A site lined with arginine, lysine, histidine and hydroxyl groups poses an awkward chemical problem. Water already suits these groups, so a binder has to replace the hydrogen bonds it displaces while finding a fit against the aromatic rings and prolines nearby. The site here belongs to a 2'-5' RNA ligase from an unclassified Bosea, and the binder is a 72-residue miniprotein. All structures and binding outcomes below come from computation, and none has been measured.

Target sequence: MTPVDVCDLPMPDLSLPQNLRGPPRAGSRESVAIFFALLPEPDTASNIAHLAGDLRAEFNLHGRLRPTRLLHVSLNKVGNFIELPEEIVAAALEAGRMVEAHQFAVSLDRFLSFSGGEPHAFVLCCGEDLAALSTLRRNIDRALKRVGLKPGGQAGSTPHVTILYDRELVPSMGLERPIGWVARDFVLIESFQGQSRYEILGRWPLHPLC

Starting binder: KKYYVEAYIFYGGDIFYFEFEFETDEDNLNAAALTAFVLELFKEYAIEYPDPDDSGDDDDYPLSYKIYYYEI

Backbone model:
């Protein structure tokens, strides 16, 4: 694994570009993100996508809708890589295999924009009964540590489905009718950034409720 | 003058990497202007390609960056 290290150089002052001659040429290097997630069932994903279109129109948002096939709830981040090491994949798959947890309902009950840095993620948030999801996140975190991986990101973050990014903010509002499904499995995703493409590296069942 | 730029953008728990060549007639590169340009490129990228895995919540969702440039 060779993640890109962050250099502690001083941050320059931010300003809009001024006095530049000729446009700079820009590109991005391909990279992949590896993370555990819950996927909505296909019919539920379609319902989310329809709602997302309606909300985008209602609030005059301009961001492109996240494609239906990319809709998910993130669980645990493994890392970002320019060249994904096979040993990282193997370790993450072993971590997934170790996890035991029960099925649970996922319910999206409100929408809001995250108000951190721009662009703002416009999201559907999971409701307040998060005990089972939090347990799953902790079990995955423990399994990742046992295989020698350092879980990344914000494991305690509010569970949500991102539907678009925009410069505008929408305040938190409840959905008239929550959208949900039963989480029956969880997956390990390889996300090809800039390509709108996920590959499922692994999938593990959650145990049925009694 | 001609510069090679590398930028690392940290957003939503993901790392984004950009590299590009930049040409200007200015005698001195304005680092703040370059930074603002790169951040605007990223914002437009994220809006157009809603791929970022934003597993953070509202209070822990900072955008940060490291930008390097070299005259070539």
């Amino acid at each position: 694994m060779t993640p890109v290290d962050v250099c502690d150089l001083p941050m320059p002052d931010l300003s809009l570009p001024q006095n530049l001659r000729g446009p700079p040429r820009a590109g991005s290097r391909e990279s992949v993100a590896i993370f555990f997630a819950l996927l909505p069932e296909p019919d539920t994903a379609s319902n989310i996508a329809h709602l997302a279109g309606d909300l985008r129109a209602e609030f005059n948002l301009h961001g492109r809708l996240r494609p239906t096939r990319l809709l998910h709830v993130s669980l645990n981040k493994v890392g970002n890589f320019i060249e994904l090491p096979e040993e990282i994949v193997a370790a993450a798959l072993e971590a997934g295999r170790m996890v035991e947890a029960h099925q649970f309902a996922v319910s999206l009950d409100r929408f809001l924009s995250f108000s951190g840095g721009e662009p703002h993620a416009f999201v559907l948030c999971c409701g307040e009964d998060l005990a089972a999801l939090s347990t799953l996140r902790r079990n995955i975190d423990r399994a990742l540590k046992r295989v020698g991986l350092k879980p990344g990101g914000q494991a305690g973050s509010t569970p949500h489905v991102t539907i678009l990014y925009d410069r505008e903010l929408v305040p938190s509002m409840g959905l008239e009718r929550p959208i949900g499904w039963v989480a029956r499995d969880f997956v390990l995703i390889e996300s090809f950034q800039g390509q709108s493409r996920y590959e499922i590296l692994g999938r593990w069942p959650l145990h049925p409720l009694c | 003058k001609k510069y090679y730029v590398e930028a690392y953008i940290f957003y939503g728990g993901d790392i984004f990497y950009f590299e590009f060549e930049f040409e200007t007639d200015e005698d001195n590169l304005n680092a703040a202007a370059l930074t603002a340009f790169v951040l605007e490129l990223f914002k437009e990228y994220a809006i157009e390609y809603p791929d970022p895995d934003d597993s953070g919540d509202d209070d822990d969702y900072p955008l940060s960056y490291k930008i390097y440039y070299y005259e070539i």

Each step makes substitutions in the baseline, the best binder so far.

Step 1 changes tyrosine 17 to glutamate and proline 52 to valine, and the modelled interface deteriorates sharply. In the baseline, Tyr17 rests against the target's Arg29, while Pro52 touches the target's Tyr165 and hydrogen-bonds through its backbone to that residue and Arg66. The variant cannot be placed reliably, so the cause is unclear, and both substitutions are dropped.

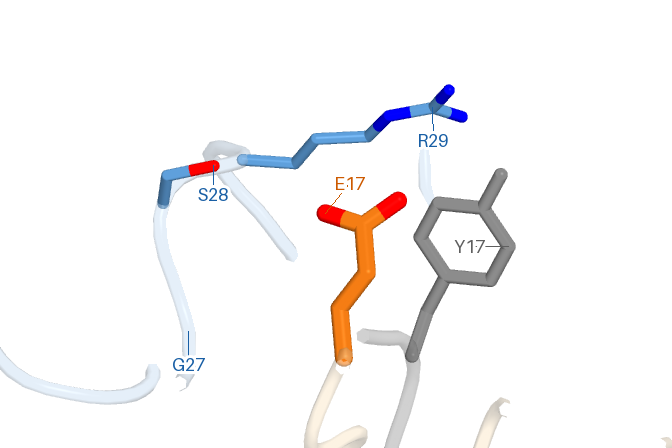
Tyrosine 17 to glutamate, with the old side chain gray, the new one orange, and target residues Gly27, Ser28 and Arg29 blue. Throughout, dashed lines are the polar contacts of just the one model drawn; the text follows the consensus of the predictions, so the two can differ.

Step 2, proline 52 to alanine, is predicted to improve binding. Ala52 keeps the backbone hydrogen bond to the target's Arg66 but gives up Tyr165. The binder shifts, and its Glu48 gains a backbone bond to the target's Arg64. Removing the proline ring may let the loop settle more comfortably. Ala52 joins the baseline.

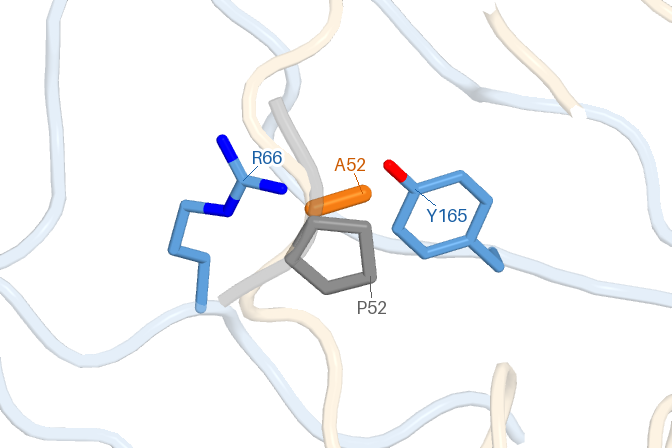
Proline 52 to alanine, beside the target's Arg66 and Tyr165.

Step 3 takes phenylalanine 22 to valine and aspartate 25 to serine, for a predicted gain. The old side chains lie against the target's Pro17 and graze its Gln18, respectively, and neither replacement holds a lasting contact. The benefit may be indirect, since the binder's Phe16 now meets the target's Gln193 and its Asp51 bonds to the backbone of the target's Gln195, though other contacts disappear. Both substitutions are kept.

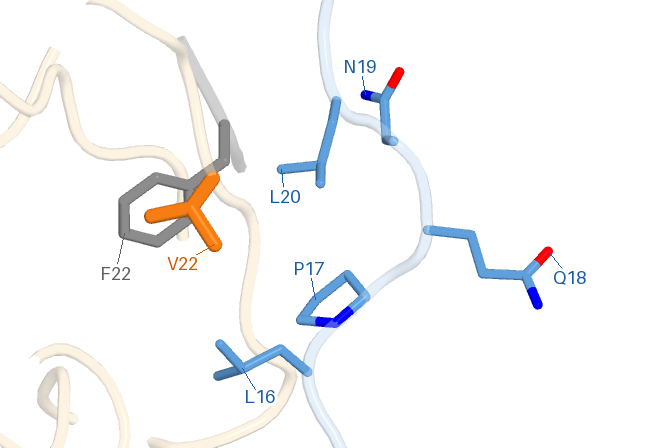
Phenylalanine 22 to valine, with the target segment from Leu16 to Leu20.

Step 4 combines glutamate 21 to phenylalanine, tyrosine 49 to leucine, serine 55 to tyrosine and aspartate 57 to leucine. The predicted loss is large. The three original loop residues, Tyr49, Ser55 and Asp57, engage the target's Gly194, Ser157 and Phe114 in turn. With no trustworthy placement for the variant, no single substitution can be blamed, and the baseline stands.

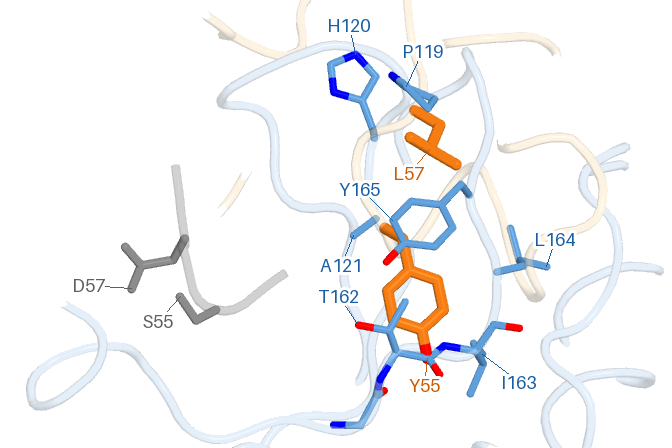
Serine 55 to tyrosine and aspartate 57 to leucine, overlaid on the earlier pose near target residues Pro119 to Ala121 and Val161 to Tyr165.

In step 5, alanine 32 to glutamate comes out behind in the prediction. On the binder's helix, Ala32 only brushes the target's Leu9 and Pro12, whereas glutamate presses against Pro12. Bringing a charge to this nonpolar patch probably costs more than the contact returns, and alanine stays.

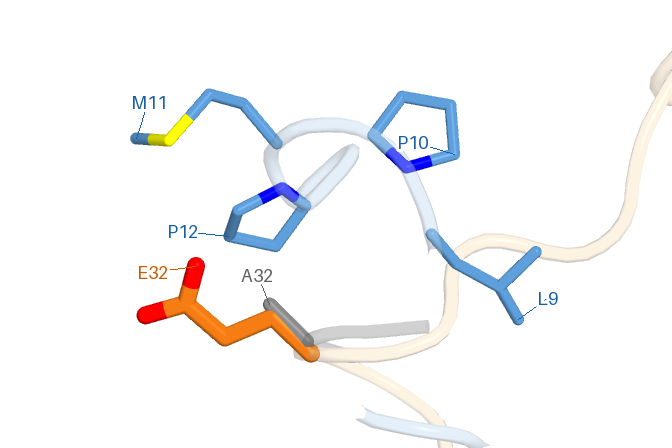
Alanine 32 to glutamate, facing target residues Leu9 to Pro12.

Step 6 pairs phenylalanine 18 to valine with aspartate 57 to isoleucine and is predicted to be deleterious. Val18 still meets the target's Ala26, and Ile57 reaches the target's Ala121 as well as Phe114. However, the binder's Phe16 and Tyr68 lose the target's Gln193 and Asp5, which may outweigh that added packing. Neither substitution is retained.

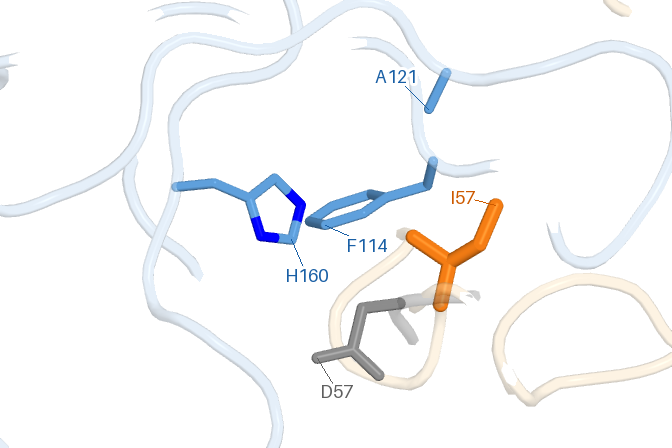
Aspartate 57 to isoleucine near the target's Phe114, Ala121 and His160, with the old binder overlaid on the new pose.

Step 7, aspartate 58 to proline, is predicted to impair binding. A hydrogen bond to the backbone of the target's Ser115 gives way to packing against its Phe114, and several distant contacts rearrange. Proline has no polar side chain to replace that bond and may also constrain the loop, so Asp58 remains.

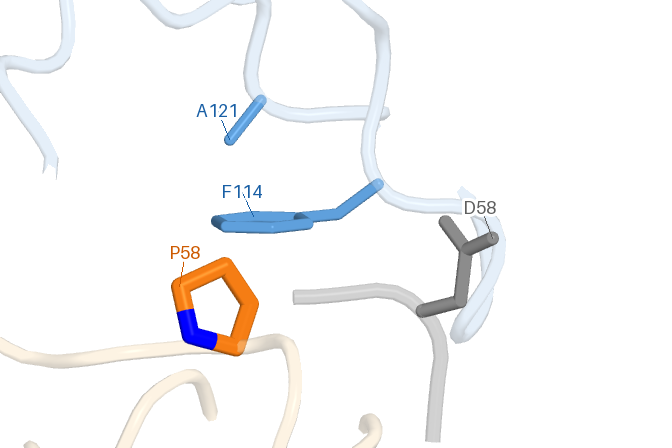
Aspartate 58 to proline by the target's Phe114 and Ala121, with the old binder overlaid on the new pose.

Step 8 turns aspartate 53 to serine and is predicted to be neutral. Serine still sits against the target's Phe35 and bonds to its His72 and Ser74, now through the binder's backbone. A negative charge therefore seems dispensable here. The baseline is unchanged.

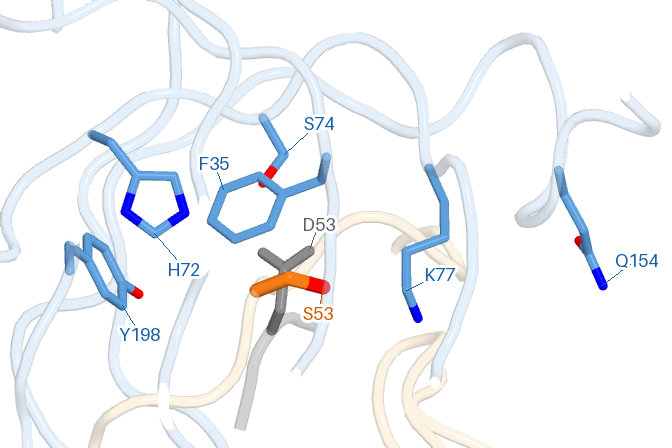
Aspartate 53 to serine, among target residues including Phe35, His72 and Ser74.

With glutamate 23 to phenylalanine and glutamate 44 to aspartate in step 9, the modelled interface deteriorates. Phe23 finds no stable partner where glutamate grazed the target's Asn19, while Asp44 turns a marginal contact with the target's Arg167 into a salt bridge. These contacts do not explain the loss, and the pair is set aside.

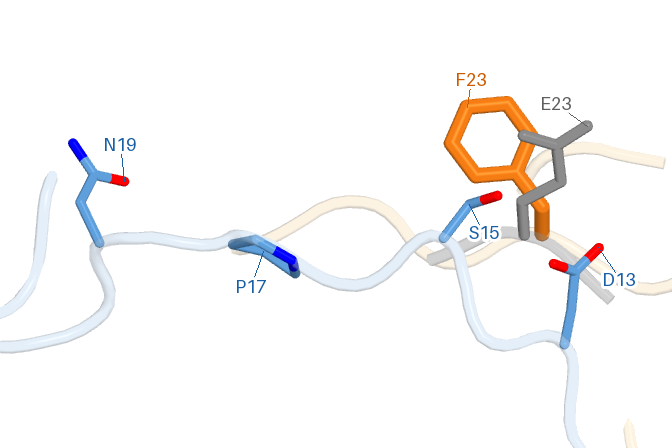
Glutamate 23 to phenylalanine, with the target's Asp13, Ser15, Pro17 and Asn19.

Step 10, phenylalanine 18 to glutamine, brings a predicted loss. The ring lies against the target's Ala26, but glutamine only skims its Pro24 and Gly27, and the binder's Tyr49 loses the target's Gly194. This stretch appears to prefer a large nonpolar partner, consistent with the earlier valine variant. Phe18 stays.

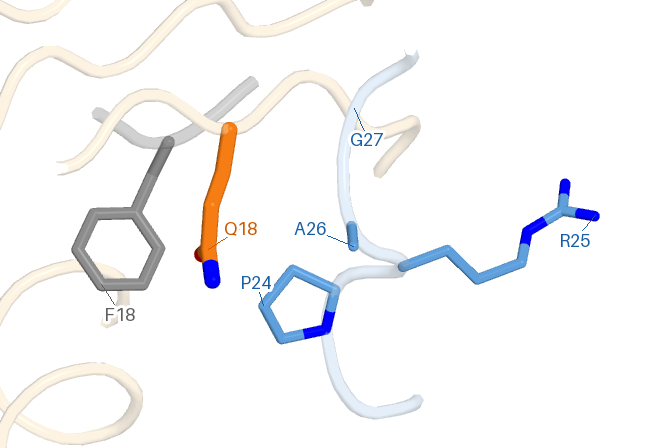
Phenylalanine 18 to glutamine, alongside target residues Pro24 to Gly27.

Step 11 changes serine 55 to threonine, which falls behind in the prediction. The backbone bond to the target's Ser157 survives, yet the binder loses contacts with the target's Asn80, Ile82 and Arg64. Perhaps even an extra methyl group disturbs how the binder sits. Serine is retained.

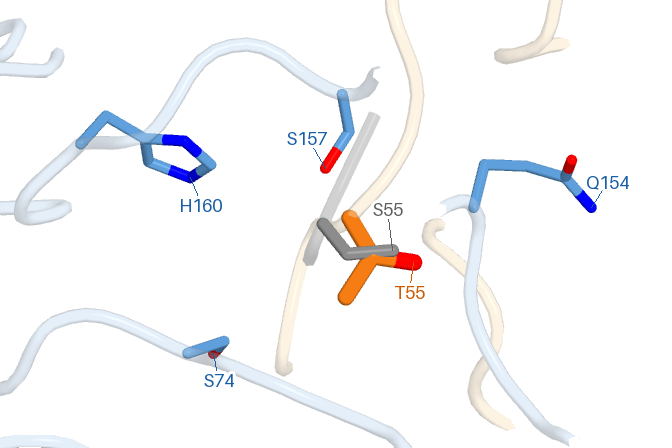
Serine 55 to threonine, near the target's Ser74, Gln154, Ser157 and His160.

Step 12 takes glutamate 21 to isoleucine, tyrosine 45 to histidine, serine 55 to glutamine and tyrosine 65 to lysine, and the set is predicted to impair binding. His45 loses tyrosine's packing and its hydrogen bond to the backbone of the target's Gly194. Lys65 leaves the target's Val6 and Asp8, while the other two positions keep their contacts. Lost aromatic packing is a plausible cause, though it is not isolated, and all four are dropped.

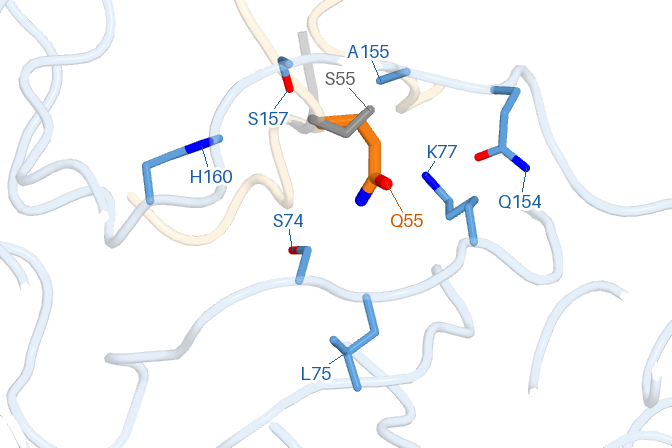
Serine 55 to glutamine, with target residues including Ser74, Lys77, Ser157 and His160.

Step 13 takes tyrosine 45 to tryptophan, alanine 46 to isoleucine, aspartate 53 to serine and aspartate 57 to serine, and the modelled interface improves. In a shifted pose, Trp45 covers the target's Gln193 and Gly194 without tyrosine's hydrogen bond, and Ile46 reaches the target's Tyr165 in addition to Pro119. Ser53 keeps its position's partners, while Ser57 lets go of the target's Phe114. Fuller packing by the helix may account for the gain, but the credit belongs to the set, and all four enter the baseline.

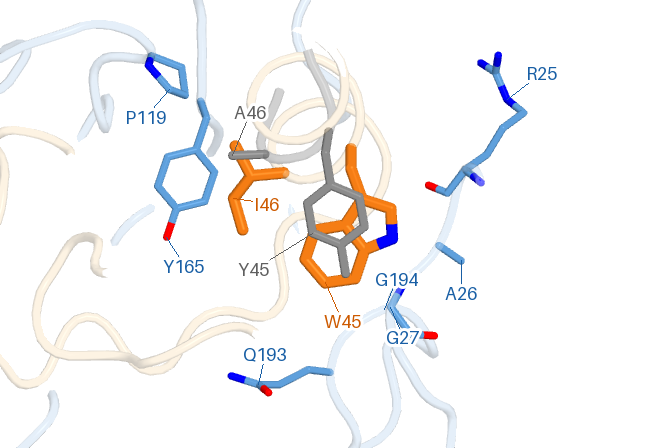
Tyrosine 45 to tryptophan and alanine 46 to isoleucine, with target residues including Pro119, Tyr165, Gln193 and Gly194.

Step 14, aspartate 51 to tryptophan, is predicted to be deleterious. Asp51 hydrogen-bonds to the backbone of the target's Gly194, Gln195 and Ser196, and its own backbone bonds to the target's Ser191 and Tyr198. Tryptophan spreads over the target's Arg64, Pro67 and Leu70, but those bonds vanish and the binder moves. Bulk seems a poor replacement for a carboxylate nested in a loop, so aspartate stays.

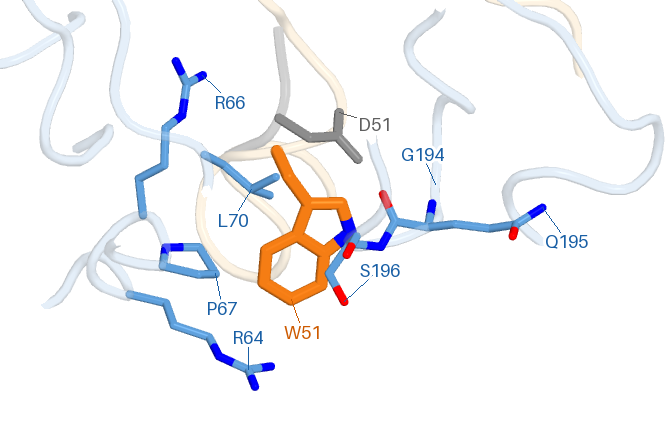
Aspartate 51 to tryptophan, amid target residues including Arg64, Pro67, Leu70 and Gly194 to Ser196.

Step 15 couples phenylalanine 18 to glutamine with glutamate 48 to lysine, for a predicted loss. As the pose changes, Gln18 meets the target's Arg25, where phenylalanine now only grazes Ala26. Lys48 forfeits both a salt bridge and a backbone bond to the target's Arg64. Charge repulsion is a likely contributor, although the glutamine also fared poorly alone. Neither is kept.

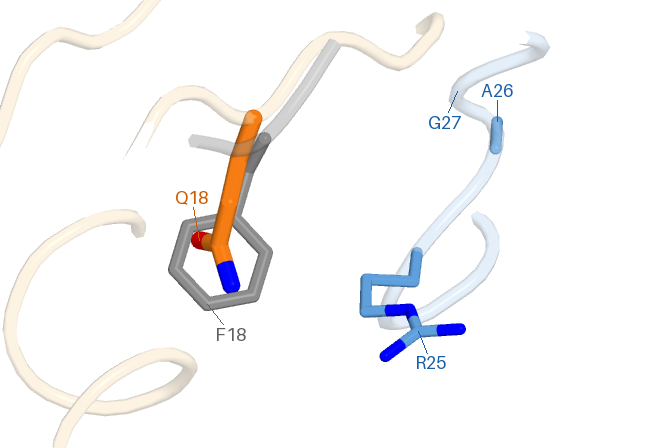
Phenylalanine 18 to glutamine, next to the target's Arg25, Ala26 and Gly27.

Step 16 changes leucine 41 to tyrosine and proline 62 to lysine, and comes out ahead in the prediction. Tyr41 rests on the target's Pro23 as leucine does, and Lys62, like proline, makes only glancing contact around the target's Gly117. The pose adjusts, but the contacts offer no clear explanation. Both substitutions are carried forward.

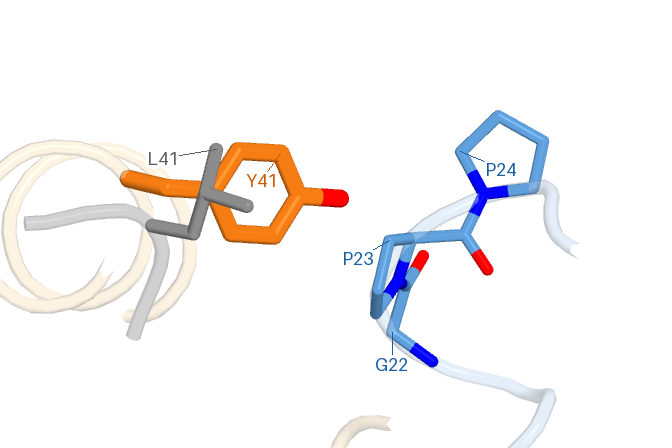
Leucine 41 to tyrosine, beside the target's Gly22, Pro23 and Pro24.

The best design overall combines steps 2, 3, 13 and 16. Its interface is modelled with confidence, and it comes out far ahead of the start in the prediction.

Final binder: KKYYVEAYIFYGGDIFYFEFEVETSEDNLNAAALTAFVLEYFKEWIIEYPDASDSGSDDDYKLSYKIYYYEI

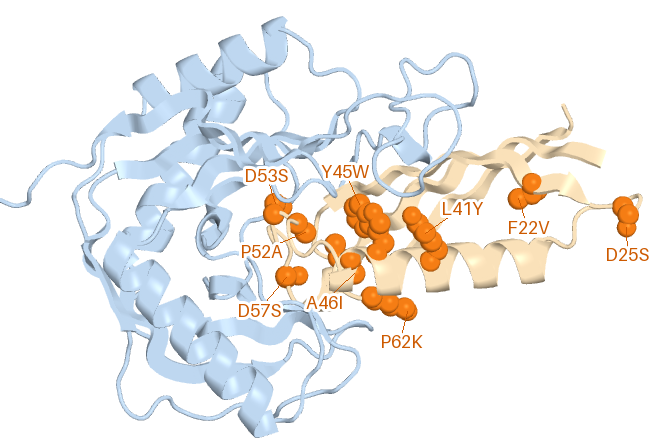
The final complex, with the target pale blue, the binder pale orange and side chains that differ from the start as orange spheres.

The predictions favor a binder that pairs a polar loop with a well-packed helix. In the loop, they prefer aspartate at positions 51 and 58 for bonding to the target's backbone, alanine over proline at 52, and a small serine at 55, while 53 accepts serine or aspartate. On the helix, the best model has aromatic Tyr41 and Trp45 against the target's Pro23 and Gln193, respectively, and Ile46 and Ile47 against its Pro119 and Tyr165, although none was tested alone. Acidic binder residues 14, 40, 44 and 54 pair with the target's Lys77, Arg167 and Arg66, and phenylalanine is preferred at binder position 18.

The same predictions argue against trading the loop's hydrogen bonds for nonpolar bulk, enlarging the binder's Ser55, placing glutamate against the target's Pro12 and, less certainly, facing its Arg64 with lysine.